Engineer: The target is a glyoxalase from Sphingomonas, with this sequence: MSGYATLGTNDIDAALTFYDALFATVGGKRLMQLPDDRKLTFYGAGAAKPMLVVGKPYDGQAATTGNGTMVALAADPRAQVDQVHGKAIELGGADAGAPGLRGPDEMSFYGAYCRDLDDNKLCVFKIG

The starting minibinder is: QNKATRLFAEVAADVLLDQGLGIPLRLVREDATKAYYAYVKDGVPTVTDNADLVRGPKEVKVLD

This is the structural model for those sequences.
Amino acid sequence: MSGYATLGTNDIDAALTFYDALFATVGGKRLMQLPDDRKLTFYGAGAAKPMLVVGKPYDGQAATTGNGTMVALAADPRAQVDQVHGKAIELGGADAGAPGLRGPDEMSFYGAYCRDLDDNKLCVFKIG
Amino acid sequence: QNKATRLFAEVAADVLLDQGLGIPLRLVREDATKAYYAYVKDGVPTVTDNADLVRGPKEVKVLD
């Protein structure tokens, strides 16, 4: 199953700079951008894989984060979790949980949390 | 290469419907020999390689 999530932004140029640099750390890249005023931009590792879309909101109103929303990005190895989290903060994002083991030990969930420039919440994780 | 371009056109057509965009798209990839067109027809996301079915498409470069 493949799919995508769309994140909204109030400053598309800043958001694209952030996500271009962030995804470069995990081999994700800008795959295409729609030629519209919202500049919907697709990030991912390929056509048949999950994508993240960044753009201005459809209704022209200010973007909001959506209470209870988080997007999790898989990384491998665990060092990549640290690298992506650190890069997000370097790019002006906010720390929302330093890298570390979470939950029961048998889950082996190693995760880090941050917020992007529009306060969208992100998780970067490795299981195992 | 042409299969990857078509797959992105299918995604783009879905996005056009989901986001309510009325712009037909011409998806191209530098190493592909075909362009694909994405648009919404009667509420259906549609892809074709036939340029005659699409008027005034805007170009989208696929960077996969």
């Amino acid at each position: 199953m493949s799919g995508y999530a769309t994140l909204g932004t109030n400053d598309i140029d800043a958001a694209l700079t952030f996500y271009d640099a962030l995804f470069a750390t995990v081999g994700g890249k800008r795959l295409m951008q729609l030629p519209d005023d919202r500049k919907l931009t697709f990030y991912g590792a390929g056509a048949a894989k999950p994508m993240l879309v960044v753009g201005k909101p459809y209704d022209g109103q200010a973007a909001t984060t959506g209470n209870g929303t988080m997007v999790a990005l898989a990384a491998d190895p665990r060092a990549q979790v640290d690298q992506v989290h650190g890069k997000a903060i370097e790019l002006g994002g906010a720390d929302a949980g330093a890298p570390g083991l979470r939950g029961p030990d048998e889950m082996s969930f190693y995760g880090a949390y941050c917020r992007d420039l529009d306060d969208n919440k992100l998780c970067v994780f490795k299981i195992g | 290469q042409n299969k990857a371009t078509r797959l992105f056109a299918e995604v783009a057509a879905d996005v056009l419907l989901d986001q309510g965009l009325g712009i037909p798209l011409r998806l191209v990839r530098e190493d592909a020999t075909k362009a694909y067109y994405a648009y919404v027809k009667d509420g259906v996301p549609t892809v074709t390689d036939n340029a005659d079915l699409v008027r005034g498409p805007k170009e989208v470069k696929v960077l996969d």

Analyst: All structures and binding effects here are predictions from scoring modelled interfaces, not measurements.

Engineer: The first trial changes the binder's Val11 to Pro and Asp64 to Thr. What happens?

Analyst: Predicted affinity falls, so the starting design remains the parent. Neither sequence has a reliable pose, leaving no contacts to compare. Proline lacks a backbone hydrogen-bond donor and may disturb the helix around position 11.

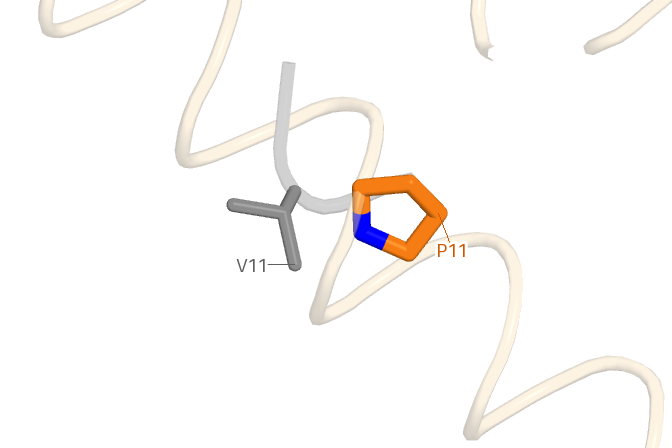
Val11 to Pro, with the old binder overlaid on the new pose and no target residue close enough to draw; close-ups show old side chains gray, new ones orange and target residues blue. In every panel, a dashed line is a polar contact in that particular model; the description keeps to bonds found in a majority of the models.

Engineer: What about Phe8 to Leu in the helix, with Leu27 to Phe, Lys58 to Val and Lys61 to Glu in the strands?

Analyst: Predicted affinity is essentially unchanged, and the parent stays. The placement is still uncertain, so this says little about what those positions need.

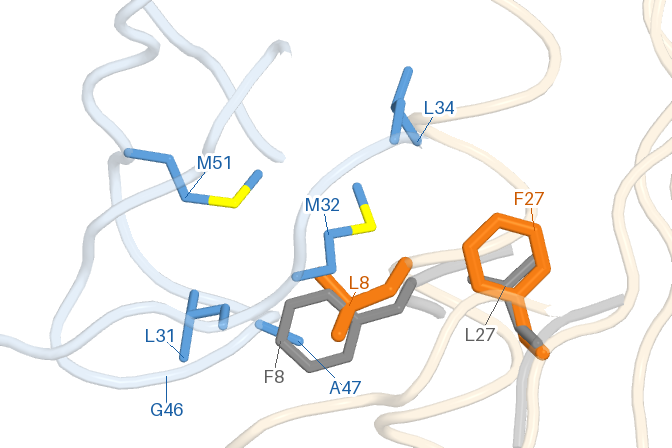
Phe8 to Leu and Leu27 to Phe, with target residues including Leu31, Met32 and Met51.

Engineer: And Val15 to Trp with Gln19 to Leu?

Analyst: That variant is inferior by the score and is dropped. Both mutations make the helix more hydrophobic, and one adds considerable bulk, yet no dependable binding mode emerges.

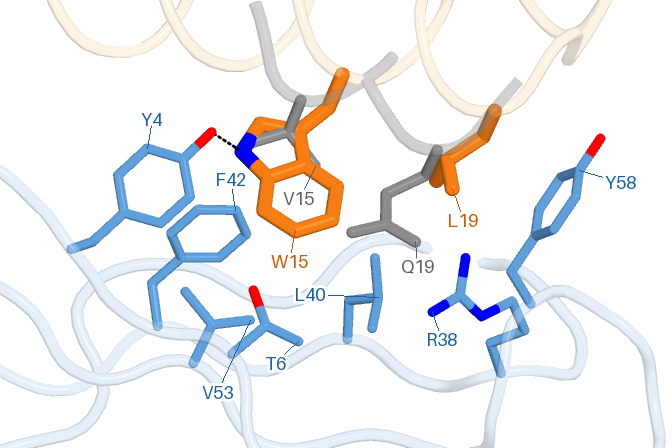
Val15 to Trp and Gln19 to Leu, with target residues including Tyr4, Arg38 and Phe42.

Engineer: Suppose we combine Val11 to Ile, Leu21 to Arg, Val60 to Tyr and Leu63 to Phe?

Analyst: Predicted affinity falls. The larger side chains are spread over helix, strand and loops, and without a trustworthy pose the loss cannot be traced to any of them.

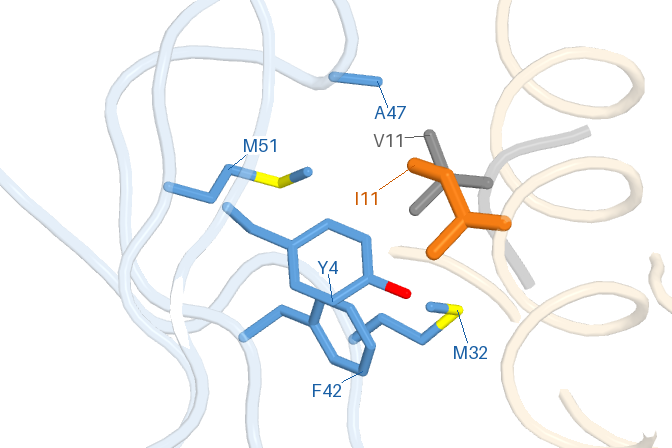
Val11 to Ile, with the target's Tyr4, Met32, Phe42, Ala47 and Met51.

Engineer: How do Leu7 to Val, Gly20 to Asn, Leu25 to Ala and Asp64 to Glu fare?

Analyst: They are inferior to the parent by the score. Shortening the leucines removes hydrophobic surface, and replacing the loop glycine limits flexibility, but the docking is too uncertain to show whether either matters.

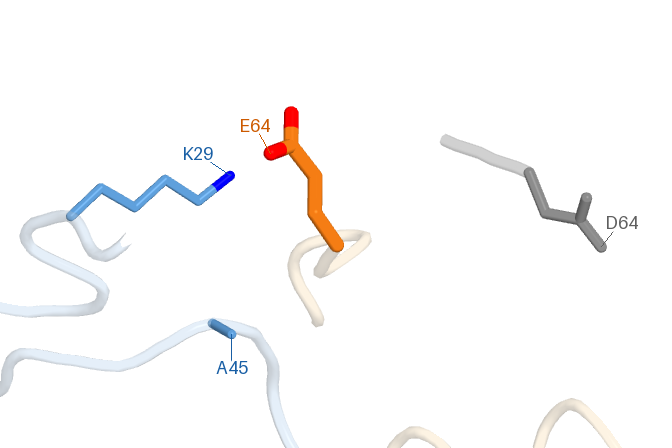
Asp64 to Glu, with the target's Lys29 and Ala45 and the old binder overlaid on the new pose.

Engineer: What comes of Asp18 to Phe and Lys61 to Leu?

Analyst: Predicted affinity falls. Trading charged residues for hydrophobic ones in the helix and last strand gives the binder no settled position on the target.

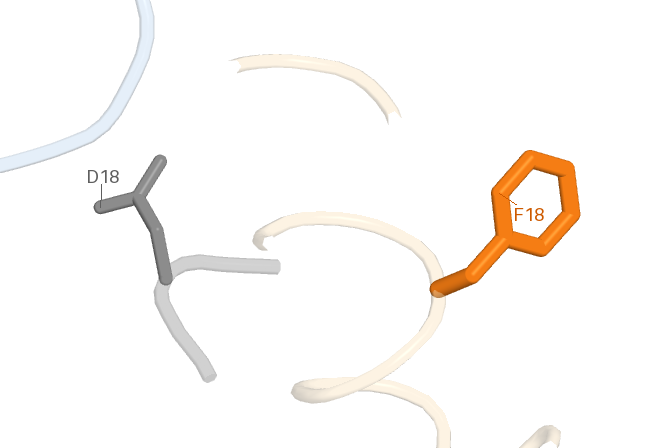
Asp18 to Phe, with the old binder overlaid on the new pose and no target residue within drawing range.

Engineer: And Val11 to Leu with Val60 to Glu?

Analyst: This pair is inferior by the score, so the starting design is still the parent. Leucine keeps position 11 hydrophobic and glutamate charges the last strand, but no reliable contacts explain the loss.

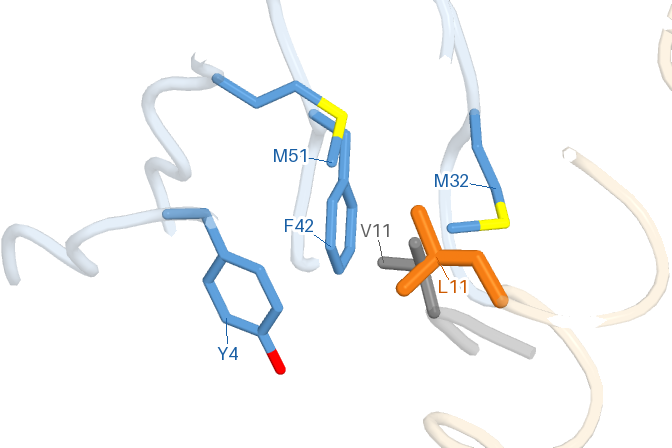
Val11 to Leu, with the target's Tyr4, Met32, Phe42 and Met51.

Engineer: What does Val11 to Arg do, together with Leu63 to Tyr?

Analyst: Predicted affinity rises sharply, and this becomes the parent. A well-defined pose now appears. From the helix, Arg11 hydrogen-bonds to the backbone of the target's Ser2, Ala47 and Lys49 and packs against its Ser2 and Met51. Arginine's long reach and multiple donors suit exposed backbone carbonyls in loops. Near the binder's tail, Tyr63 rests against the target's strand residue Leu31 and forms a backbone-to-backbone hydrogen bond with it. Either mutation, or both, could be responsible.

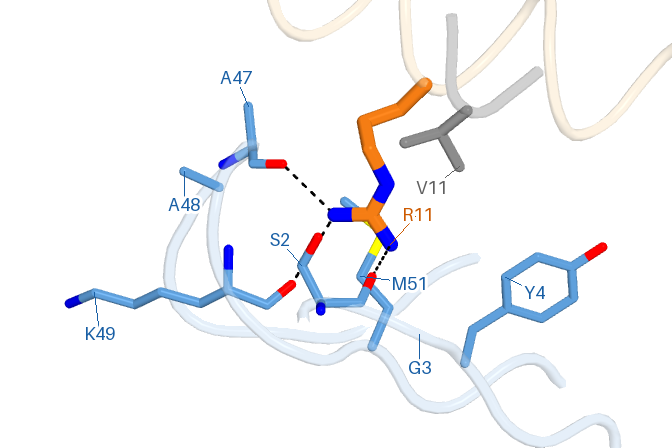
Val11 to Arg, with target residues including Ser2, Ala47, Lys49 and Met51.

Engineer: From there, what about Phe8 to Tyr, Asp18 to Tyr, Tyr63 to Asp and Asp64 to His?

Analyst: Predicted affinity falls steeply, and the pose becomes unreliable. In the parent, Phe8 packs against the target's Leu31 and Ala47, Asp18 hydrogen-bonds to its Tyr4, Tyr63 holds its Leu31, and Asp64 has a backbone hydrogen bond involving its Lys29. Putting aspartate beside that hydrophobic leucine may be costly, but no mutation is isolated. The parent stays.

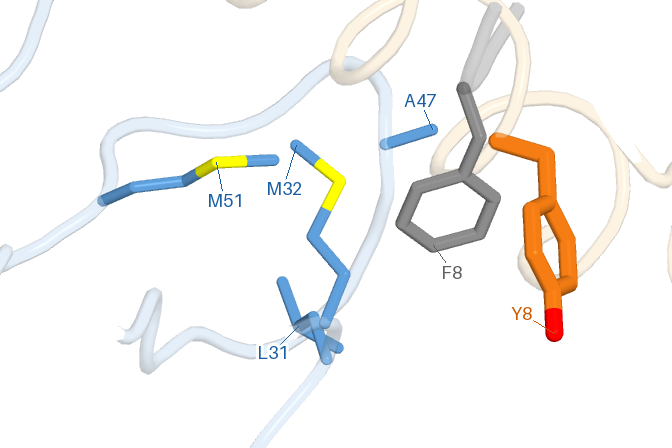
Phe8 to Tyr, overlaid on the parent's pose, with the target's Leu31, Met32, Ala47 and Met51.

Engineer: How about Val15 to Ala with Lys61 to Glu?

Analyst: The pair is superior by the score and is carried forward. Val15 packs against the target's Tyr4 and Phe42, while Ala15 keeps only Phe42. Position 61 just grazes the target's Leu31 and Met32 with either charge. These contacts don't explain the gain, though alanine favors helices more than valine does and may fit better against the rings.

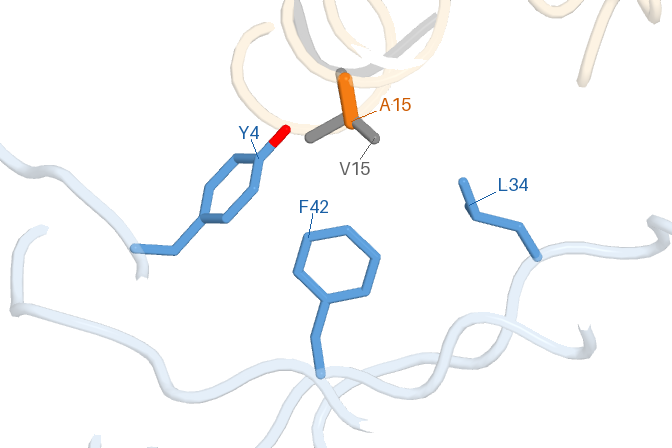
Val15 to Ala, with the target's Tyr4, Leu34 and Phe42.

Engineer: Then Leu21 to Met and Asp64 to Asn?

Analyst: Predicted affinity falls, so neither is kept. Met21 retains leucine's contact with the target's Asp36 and adds its Leu34, but the binder's Ile23 loses the target's Pro35. Asn64 preserves the backbone hydrogen bond involving the target's Lys29 while giving up a negative charge near that lysine. Either loss might outweigh the added packing.

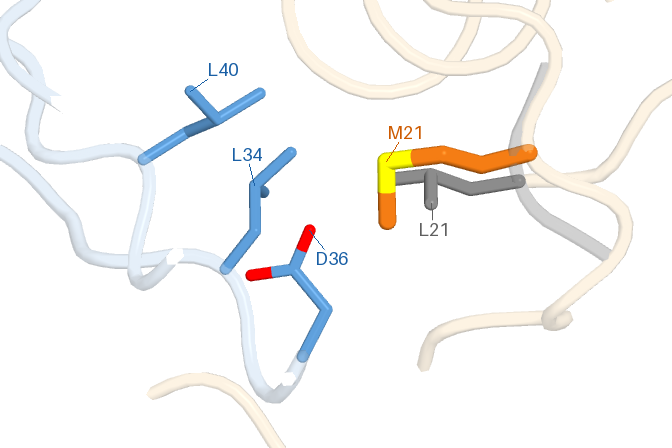
Leu21 to Met, with the target's Leu34, Asp36 and Leu40.

Engineer: What happens with Leu25 to Thr and Glu61 to Ile?

Analyst: The variant is far inferior by the score, with no dependable pose. Leu25, in the first strand, lies against the target's Pro35, whereas Glu61 hardly reaches the target. A polar threonine may suit the proline's nonpolar ring poorly, although Ile61 could contribute.

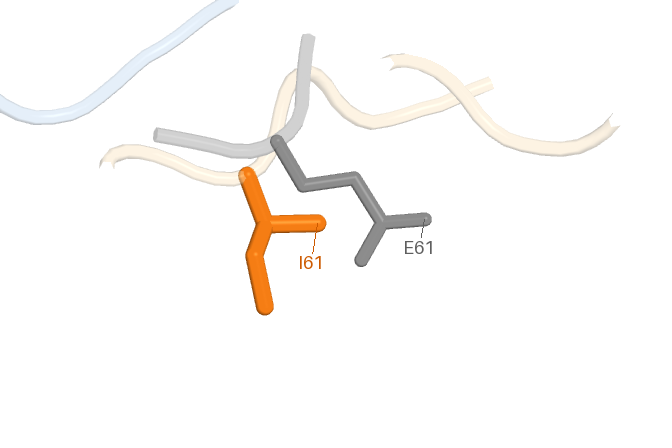
Glu61 to Ile, with no target residue near enough to draw.

Engineer: And Ala12 to Glu with Leu21 to Val?

Analyst: Predicted affinity falls a long way, and the binder's placement becomes uncertain. In the parent, Ala12 sits against the target's Met32 and Leu21 against its Asp36. Glutamate may force bulk and charge into a snug hydrophobic contact, while valine shortens the loop's reach.

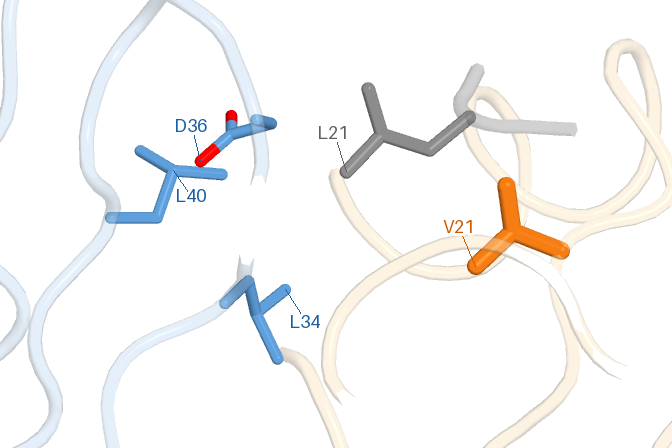
Leu21 to Val, overlaid on the parent's pose, with the target's Leu34, Asp36 and Leu40.

Engineer: What about Phe8 to Tyr, Gly22 to Asp, Ala35 to Ile and Val44 to Lys?

Analyst: Predicted affinity rises, and all four enter the parent. Tyr8 keeps phenylalanine's packing on the target's Leu31 and Ala47, extends it to Gly46 and Met51, and hydrogen-bonds to the Ala47 backbone. The other mutated positions have no lasting target contact before or after, and the binder's Val62 loses the target's Met32. Tyr8 offers the visible explanation, but indirect effects from the others remain possible. Evidently tyrosine can be accommodated here, despite the earlier loss that included it.

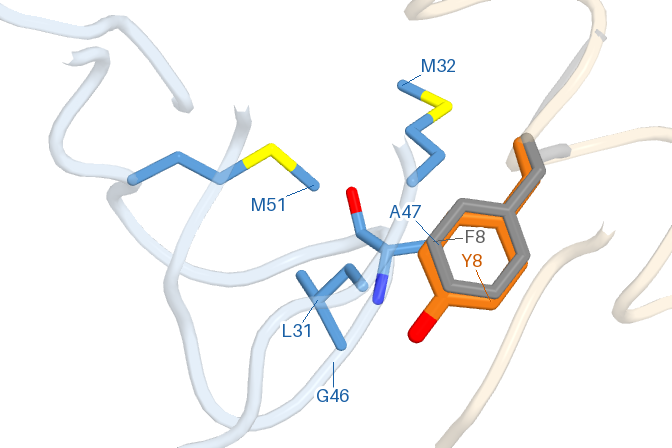
Phe8 to Tyr, with the target's Leu31, Met32, Gly46, Ala47 and Met51.

Engineer: How do Arg11 to Val and Tyr63 to Lys compare?

Analyst: They are far inferior by the score. Val11 packs against the target's Tyr4, Met32, Phe42 and Met51, but cannot replace arginine's hydrogen bonds to the Gly3, Ala47 and Lys49 backbone. Lys63 keeps the backbone bond with the target's Leu31. Elsewhere, the binder's Ala12 loses the target's Met32 while Tyr8 and Val62 pick it up. The binder's Ala15 and Gln19 both lose the target's Tyr4, and Gln19 gains a backbone hydrogen bond involving its Arg38. This suggests Arg11 anchors the helix, though Lys63 may share the cost. The parent stays.

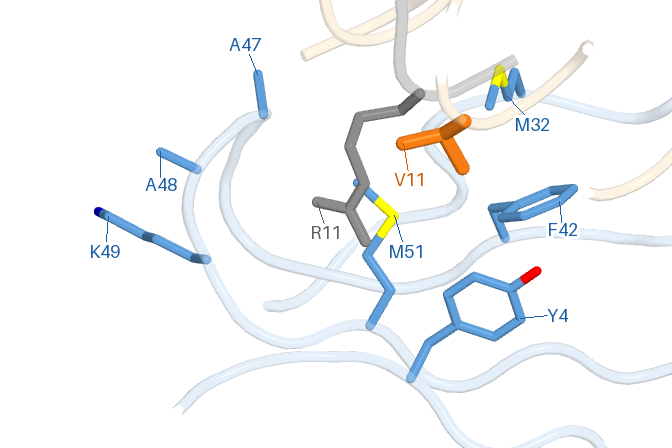
Arg11 to Val, with target residues including Tyr4, Met32, Phe42 and Met51.

Engineer: And Ala12 to Glu with Ala15 to Gly?

Analyst: Predicted affinity falls heavily, and no reliable pose remains. The parent's Ala12 touches the target's Met32, and Ala15 its Tyr4 and Phe42. Glycine removes that methyl group and tends to loosen helices. Both variants carrying Glu12 fare very poorly, which casts suspicion on it, though it never appears alone.

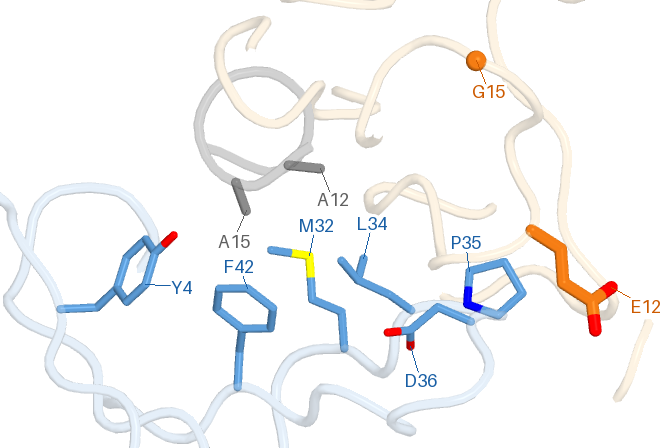
Ala15 to Gly and Ala12 to Glu, overlaid on the parent's pose, with target residues including Tyr4, Met32 and Phe42.

Engineer: What about Tyr8 to Phe and Glu61 to Arg?

Analyst: Predicted affinity holds about level, and the parent is retained. Phe8 still packs against the target's Leu31, Ala47 and Met51, but loses Gly46 and the hydrogen bond to Ala47. Arg61, like glutamate, only brushes the target's Leu31 and Met32. Unless the mutations offset each other, the ring at position 8 matters more than its hydroxyl.

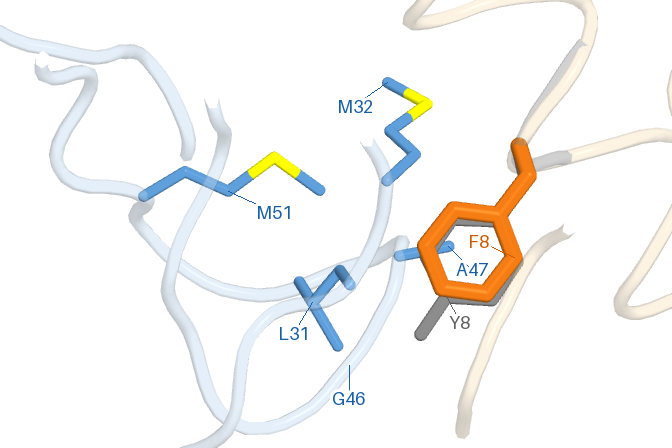
Tyr8 to Phe, with the target's Leu31, Met32, Gly46, Ala47 and Met51.

Engineer: What comes of Leu21 to Phe with Leu25 to Tyr?

Analyst: The result is far inferior by the score, and the pose loses definition. The parent's leucines meet the target's Asp36 and Pro35, respectively. Aromatic rings may be too bulky against that loop, or may disturb the binder's own fold.

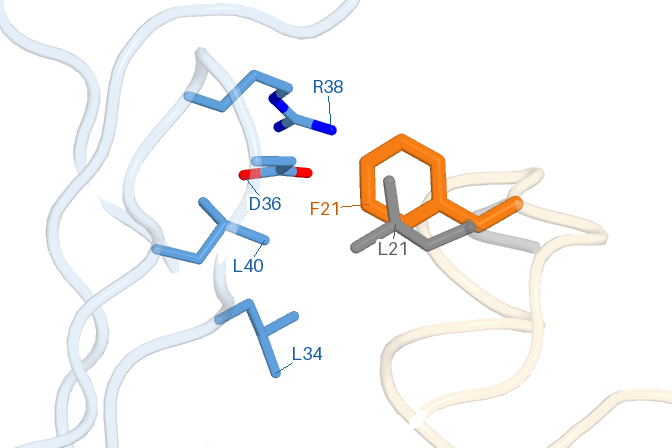
Leu21 to Phe, with the target's Leu34, Asp36, Arg38 and Leu40.

Engineer: And Leu25 to Val with Tyr63 to Trp?

Analyst: Predicted affinity rises, and both are kept. Val25 preserves the contact with the target's Pro35. It resembles threonine in shape but is nonpolar, consistent with a hydrophobic preference here. Trp63 retains the backbone bond with the target's Leu31 and spreads its larger ring system along Arg30, Leu31, Met32 and Gln33. The binder's Asp64 also gains a salt bridge with the target's Lys29 and packs against its Leu31. The better-seated tail plausibly explains the gain, though Val25 may help.

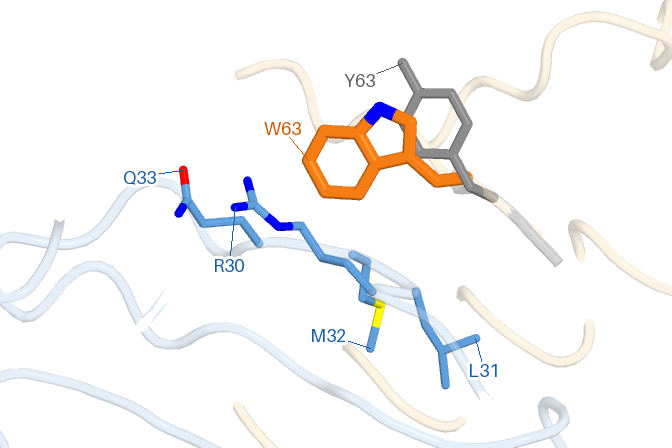
Tyr63 to Trp, with the target's Arg30, Leu31, Met32 and Gln33.

Engineer: Which design is best overall?

Analyst: That one, which is far superior to the start by the score and has a confidently modelled interface. Its sequence is: QNKATRLYAERAADALLDQGLDIPVRLVREDATKIYYAYVKDGKPTVTDNADLVRGPKEVEVWD

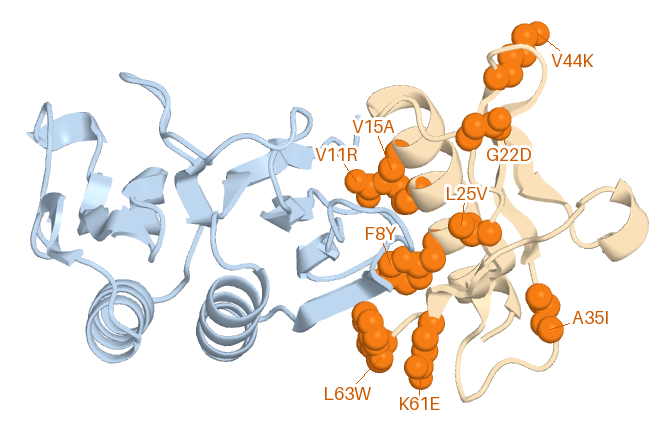
The final complex, with the target pale blue, the binder pale orange and side chains that differ from the start as orange spheres.

Engineer: So what does this target want from a binder?

Analyst: The predictions favor a helix and a tail working together, although every trial combines mutations, so individual preferences are inferred. On the helix, they favor arginine at 11 to reach the target's loop backbone at Gly3, Ala47 and Lys49, and an aromatic ring at 8 against its Leu31, Ala47 and Met51. Alanine suits 12 and 15, facing the target's Met32, Tyr4 and Phe42. The binder's polar Asp18 and Gln19 hydrogen-bond to the target's Tyr4, with Gln19 also reaching its Arg38.

At the tail, they favor tryptophan at 63 along the target's strand from Arg30 to Gln33, and aspartate at 64 beside its Lys29. The target's Pro35 and Asp36 are best met by aliphatic side chains such as the binder's Leu21, Ile23, Val25 and Val60. Position 61 appears to tolerate either charge.

The predictions disfavor combinations with proline or aliphatic residues at 11, glutamate at 12, glycine at 15, aromatics at 18, 21 or 25, threonine at 25, or charge at 63. Extra hydrophobic contact does not reliably raise predicted affinity, particularly when it comes at the expense of hydrogen bonds.